Scientist: How does a small helical binder grip a surface made largely of β-strands, where greasy side chains lie among charged and polar ones? The target is a NUDIX domain-containing protein.

Target sequence: MNTRVQTRVSAYAVAVEDGQLLLARLSDASPVFTPGLWHLPGGGIDPGEQPVEALARELREETGLELVAARLLDARTYAVQRHGIDWNLTALFYAVDLKAGAPVVVETDGSTDAAVWIPLADLDDSLLSPAAADALRLLAPSP

Starting binder: MNYYSYFFEGKLSPKHLAQLLKEAKALIEKYPAEGGNAEEADRKFFEDLLKVIKRLHEEEEAEQ

Structure prediction before any mutation:
């Protein structure tokens, strides 16, 4: 059987406002992570794009919000199998500032079926994609 | 080889994934967002990251 392994580089937005993290729920169309989990807005960087351009595009599609500024925070790698494909994902996490507005999912039949601000205090690793859980740990206050 | 989404065929071993993570973090430190043209720093970071990924895939295939 032919199983193709894909290496993907993705950019993800870490947006925090009023103690709330912007999250996007994965739909059944998600290519990499399990549907129903809360994930960060973002996605794969397309040919010819820089990471910030991919962030802006994905934020518009997944949340309807406009990117104002982005700063690279960290990177992680993940190995995931989904729909018969083995994925090697390199995730780039960016701290972002967004133009004010209520999130609304714009894309049709995309990998995201909801976008919301969720209080950091309400988040639990069991609800989050691996990448979102790692991003939450980046935000943890340190004494 | 294609450097975009779905652009590399073949799996990186746990060894090379660990190396990729290590080198990606080093590139973050090499190109801090502060102190000048942040857009240029992001561009150089990504260019170098793609080269690392390409090299590691080439090393993986050479070990076959």

Colleague: It has to cover the greasy parts while leaving polar groups a partner or access to water. Every structure and binding change here comes from computation, not the lab. Edits are always in the binder, and each design is compared with the reference, the best so far.

Scientist: Judge L20M with I28N: does predicted binding drop?

Colleague: Yes, steeply, and no reliable pose emerges. In the first helix, L20 rests on target T77, and I28 on target L72, D74 and A75. A polar amide may suit that patch poorly, though methionine could share the blame.

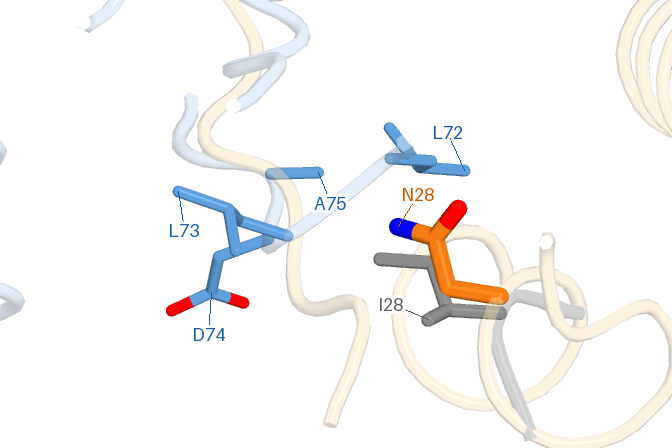
I28N laid onto the earlier pose near target L72, D74 and A75, with the old side chain gray, the new orange and target residues blue. Here and below, any dashes link polar atoms that lie close in one sampled model; some don't hold up in repeat predictions, and the text doesn't count them.

Scientist: Assume F8Y and I28V are introduced. Is binding predicted to drop?

Colleague: No, it's predicted to rise, making this the reference. The smaller valine stays nonpolar and keeps target L72 and D74. Loop residue F8 has a backbone hydrogen bond to target T7, whereas tyrosine only grazes that stretch. These contacts don't explain the gain.

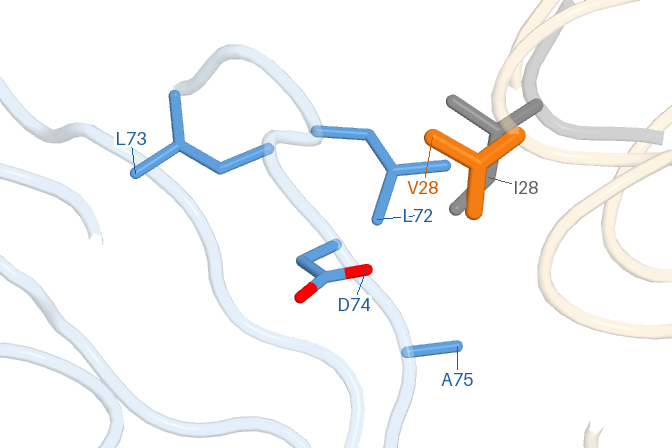
I28V beside target L72, D74 and A75.

Scientist: Give a verdict on S5R with L21M: tighter, looser or the same?

Colleague: Looser, by prediction. Loop residue S5 brushes target Q6 and R8, while arginine finds no lasting partner. In the first helix, methionine keeps L21's contacts with target R76 and T77, so the cause is unclear.

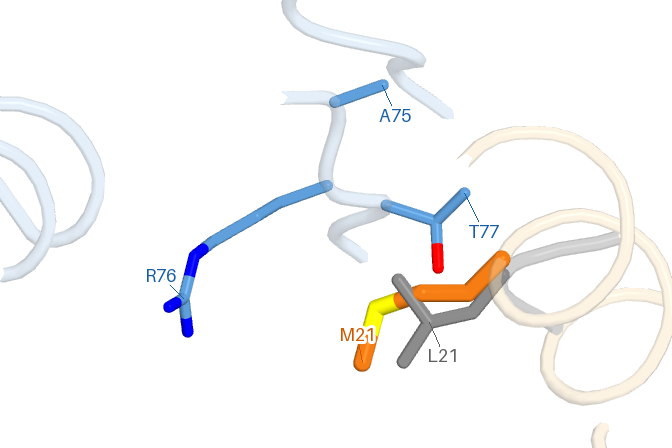
L21M beside target R76 and T77.

Scientist: Does modelled binding fall with S5T and F46V?

Colleague: Yes, sharply, with no dependable pose. F46, in the second helix, covers the target's hydrophobic V9, I45 and P51. Valine probably can't reach across them, although the threonine edit isn't separated out.

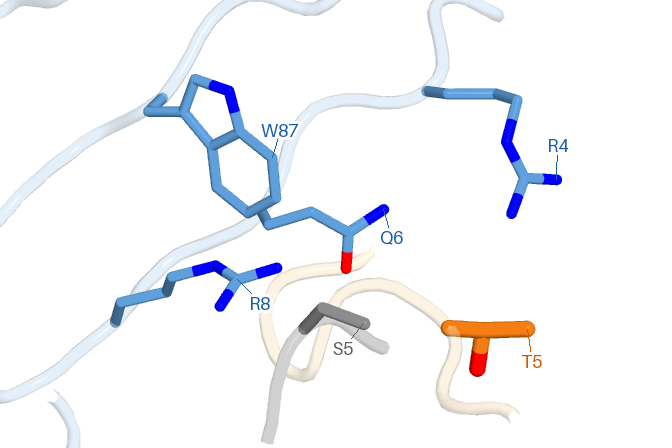
S5T laid onto the earlier pose near target Q6 and R8.

Scientist: Suppose we introduce L21A and Q64L. Is binding expected to weaken?

Colleague: Yes, it's expected to weaken. Alanine keeps target T77 but loses R76, even as binder L17 picks up target A79. Position 64, at the tail, has no steady contact either way, so the shortened side chain at 21 is the likelier cause.

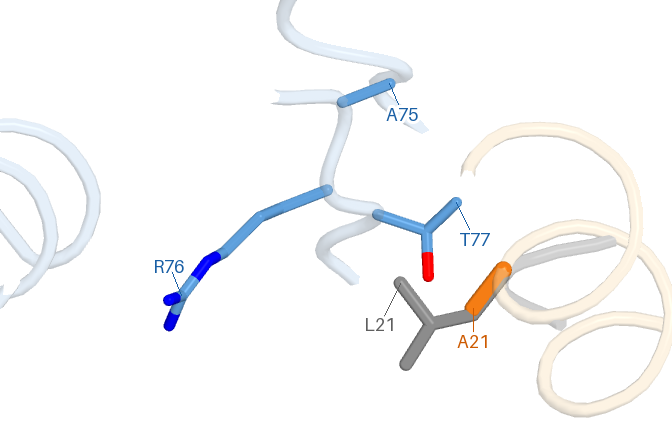
L21A beside target R76 and T77.

Scientist: Tighter, looser or unchanged with Y3F and L20V?

Colleague: Much looser in the prediction, without a trustworthy pose. Loop residue Y3 lies against target P47, and L20 against target T77. One edit removes a hydroxyl, while the other shortens a helix residue and branches it near the backbone. Either could matter.

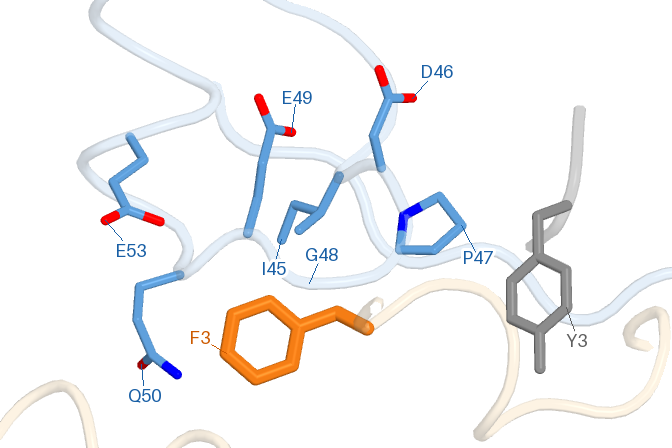
Y3F laid onto the earlier pose near target D46, P47 and G48.

Scientist: Judge V28F with L49A: does computed binding drop?

Colleague: Yes, heavily, and the binder can't be placed reliably. A ring may crowd the spot V28 fills against target L72 and D74, while alanine probably withdraws the cover that L49, in the second helix, gives target L92.

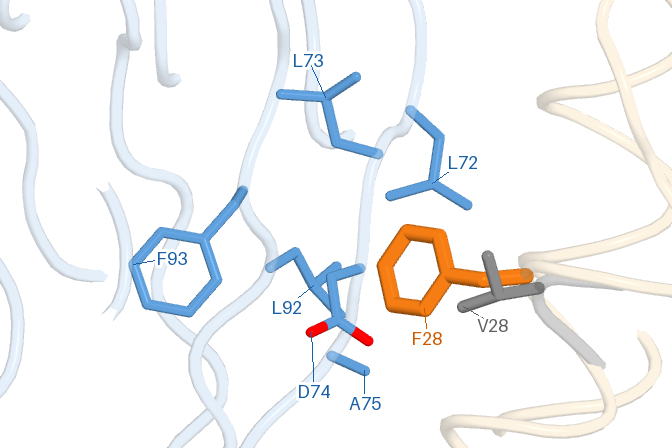
V28F laid onto the earlier pose near target L72, D74 and L92.

Scientist: Assume S5N and L17E. Is binding predicted to fall?

Colleague: Yes, it's predicted to fall. In the first helix, L17 packs against target N88, and glutamate hydrogen-bonds to it instead. Asparagine loses serine's light contacts. Binder D42 gains target P51, but binder L21 loses target T77. The new hydrogen bond may not repay the lost packing.

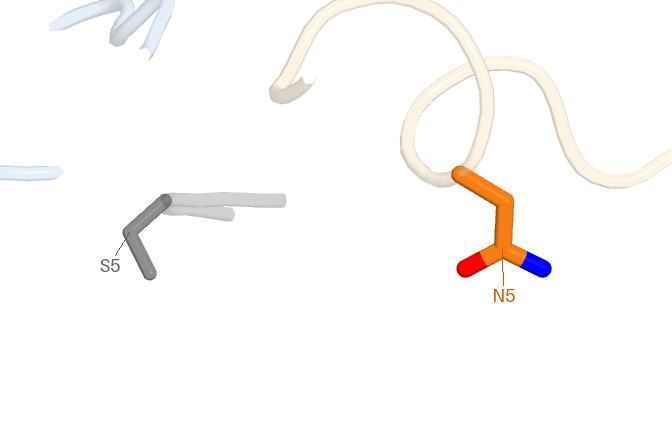
S5N with the old binder laid onto the new pose, and no target residue close enough to draw.

Scientist: Your verdict on Y4L with A33L?

Colleague: Far looser, as modelled, with no credible pose. Both sit in loops: Y4 skims the target around Q6 and P47, and A33 rests on target R71. Losing the ring or crowding that arginine could be responsible.

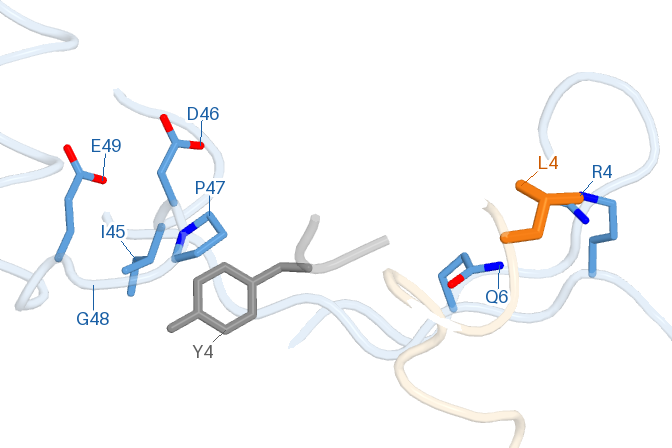
Y4L laid onto the earlier pose near target Q6, I45 and P47.

Scientist: Pair Y4L with L20I instead. Does predicted binding drop?

Colleague: Yes, greatly. L4 has none of tyrosine's light contacts. I20 still meets target T77, but binder L21 no longer does. Both Y4L designs fare badly, which suggests the tyrosine matters, yet so does every design that replaces L20.

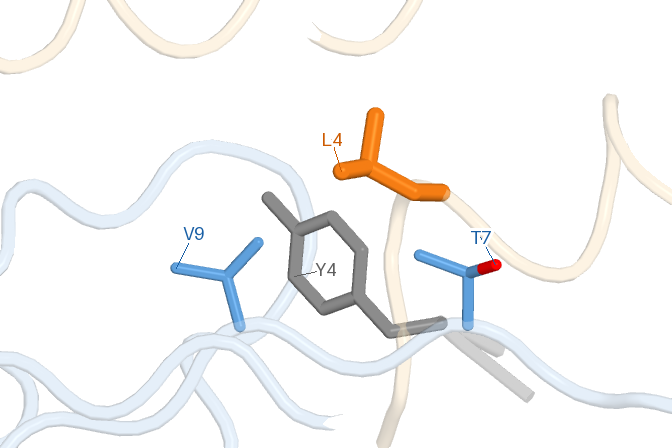
Y4L with the old binder laid onto the new pose, near target T7 and V9.

Scientist: Say K11E and D42E go in. Is binding expected to decline?

Colleague: Yes, a decline is expected. Loop residue 11 keeps target V5 but trades a salt bridge with target D86 for like charges side by side. In the second helix, D42 only brushes target Q50 and V52, whereas glutamate packs on target P51, V52 and Y94 and hydrogen-bonds to the tyrosine. Repulsion plausibly outweighs those gains.

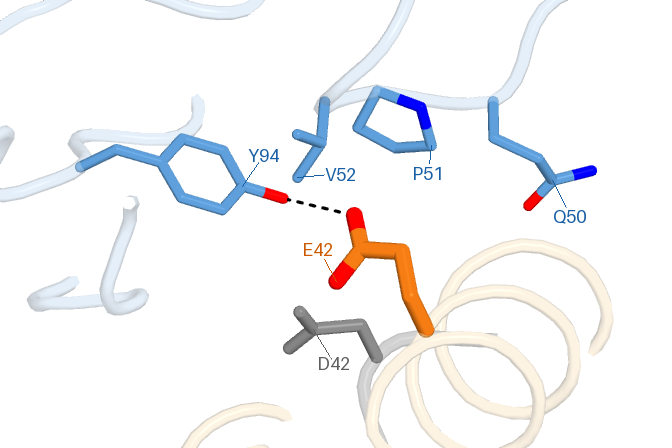
D42E beside target P51, V52 and Y94.

Scientist: Tighter, looser or the same for L17N with V28S?

Colleague: Predicted to be far looser, with no reliable pose. The first helix loses nonpolar side chains facing target N88 at one end and target L72 and D74 at the other. Polar replacements probably prefer water to those sites.

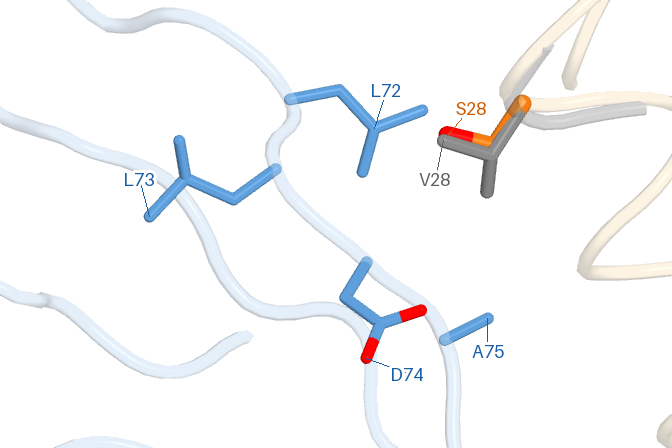
V28S laid onto the earlier pose near target L72 and D74.

Scientist: Judge G10I with F46L: does modelled binding drop?

Colleague: Yes, by a lot, and the pose is uncertain. Leucine may cover target V9, I45 and P51 less well than a ring. G10 just grazes target V5, and a branched isoleucine could also strain its loop.

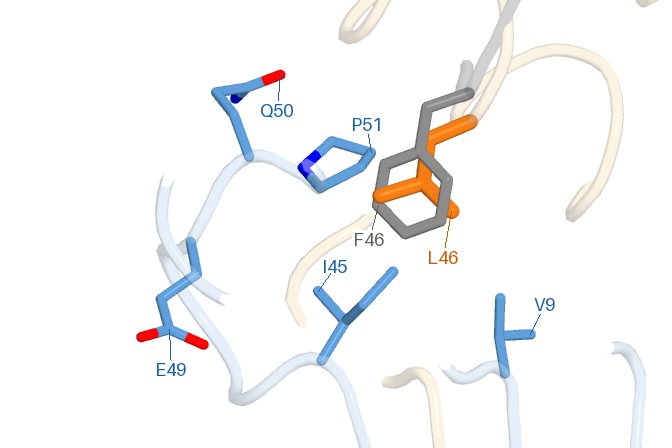
F46L near target V9, I45 and P51.

Scientist: Assume F7M and K25E. Is binding predicted to weaken?

Colleague: Yes, drastically, and no convincing pose is predicted. K25, in the first helix, forms a salt bridge with target D74, though it also lies near target R76. Reversing its charge probably sets it against the aspartate. Loop residue F7 only brushes target Q6 and T7, but its loss may contribute.

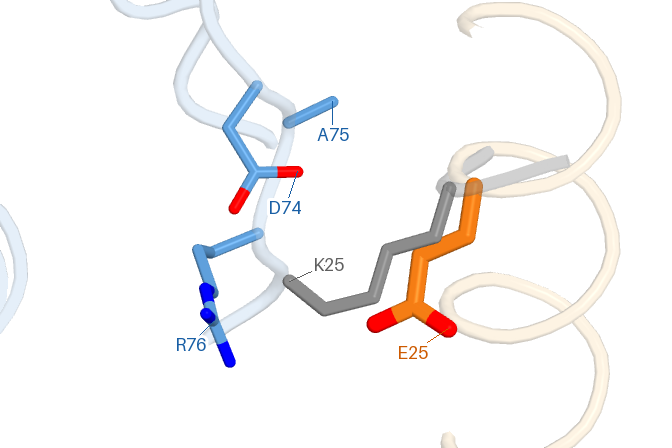
K25E near target D74 and R76.

Scientist: Give a verdict on K11T with K51A.

Colleague: Tighter, by prediction, and this becomes the reference. Threonine keeps target V5 and gives up the salt bridge with target D86, so that bridge appears dispensable; unlike glutamate, it brings no repelling charge. Position 51, in the second helix, has no steady contact before or after. Binder F7 gains a backbone hydrogen bond with target T7, but neither edit can take sole credit.

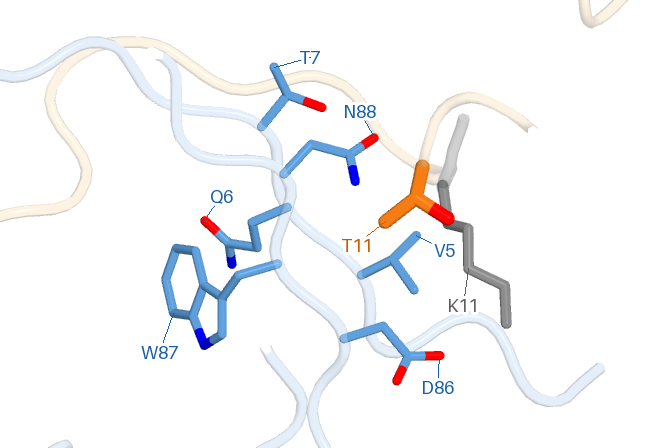
K11T near target V5, D86 and N88.

Scientist: Does computed binding drop with M1H and F46W?

Colleague: No, it holds about steady, so the reference stays. Position 1 has no lasting contact either way. Tryptophan keeps target I45 and P51, adds V9 and Q50, and hydrogen-bonds to the target's E49 backbone. Binder F7 loses its backbone bond, perhaps offsetting that. A larger aromatic seems tolerated here.

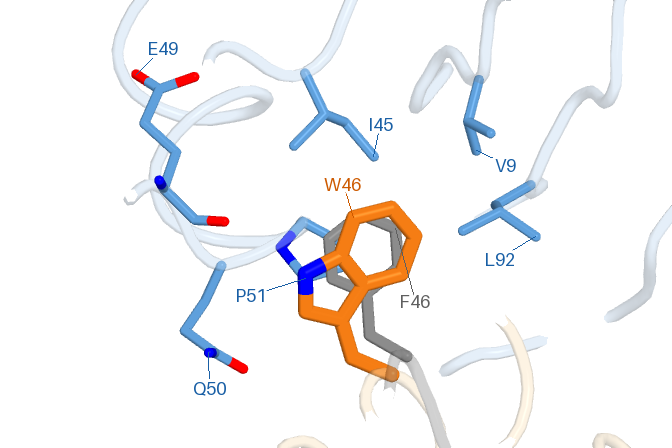
F46W beside target V9, I45, E49 and P51.

Scientist: Suppose G10H and G36E are introduced. Is binding expected to fall?

Colleague: No, it's expected to rise, and both carry into the reference. Glycine grazes target V5 and T7, histidine grazes Q6 and T7, and loop position 36 has no steady contact in either form. Elsewhere, binder E34 gains target R71, and binder D42 hydrogen-bonds to target Y94. Binder F7 loses its backbone bond but takes over target V5 from binder T11. The benefit may come indirectly, from reshaped loops.

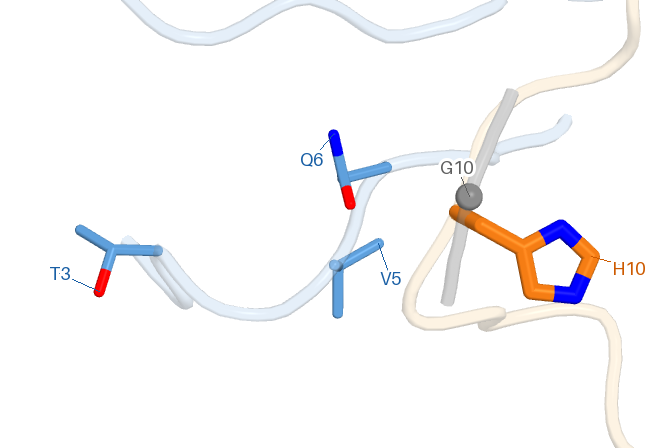
G10H near target V5 and Q6.

Scientist: Tighter, looser or the same with R43K and D48E?

Colleague: About the same in the prediction, so neither is kept. Both preserve charge in the second helix. Lysine rests on target Q50 as arginine does, and neither acid at 48 holds a target contact. Binder Y6 loses target V9 at little apparent cost.

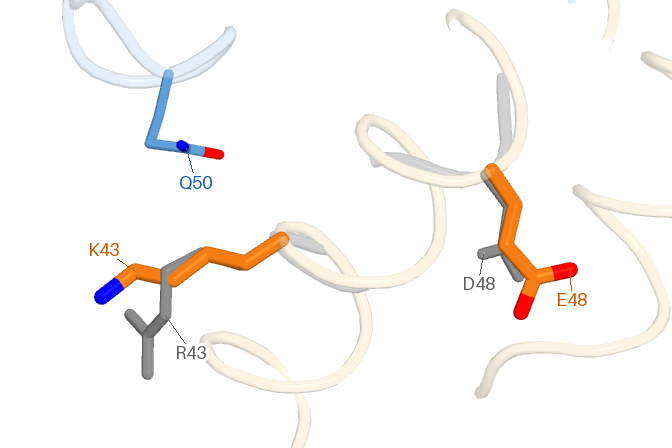
R43K and D48E, with target Q50.

Scientist: Which design comes out best overall?

Colleague: The one carrying F8Y, G10H, K11T, I28V, G36E and K51A. It is predicted to bind far better than the start, with a confidently modelled interface.

Final binder: MNYYSYFYEHTLSPKHLAQLLKEAKALVEKYPAEGENAEEADRKFFEDLLAVIKRLHEEEEAEQ

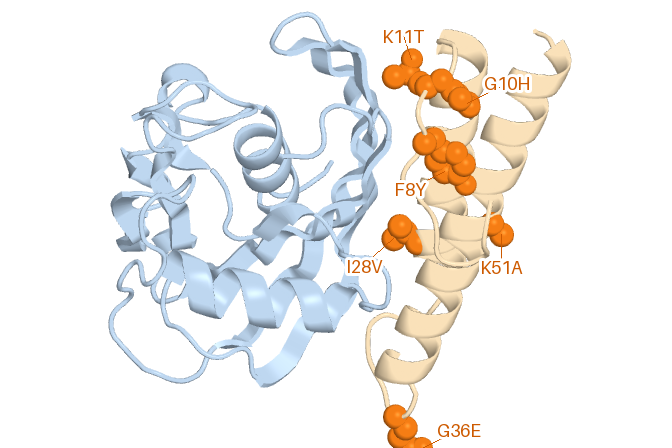
The final complex, with the target pale blue, the binder pale orange and side chains that differ from the start as orange spheres.

Scientist: So what does this target want from a binder?

Colleague: The predictions favor nonpolar packing along the strands, although paired edits leave individual contributions uncertain. Keep leucines at binder 17, 20 and 21, over target N88, T77 and R76, and a compact hydrophobic residue at 28, against target L72 and D74. Binder F45 and L49 cover target L92, while 46 needs an aromatic over target I45 and P51.

Around that core, the modelled interface pairs binder K25, E34 and E9 with target D74, R71 and R4, and binder D42 and H57 hydrogen-bond to target Y94 and T7. The binder's opening loop adds hydrogen bonds involving backbone atoms through Y6, Y8 and L12, and seems best with Y4 retained and a small neutral residue at 11.

The predictions argue against polar or bulky residues at 28, polar ones at 17, smaller ones at 46 or 49, and acids facing target D74 or D86.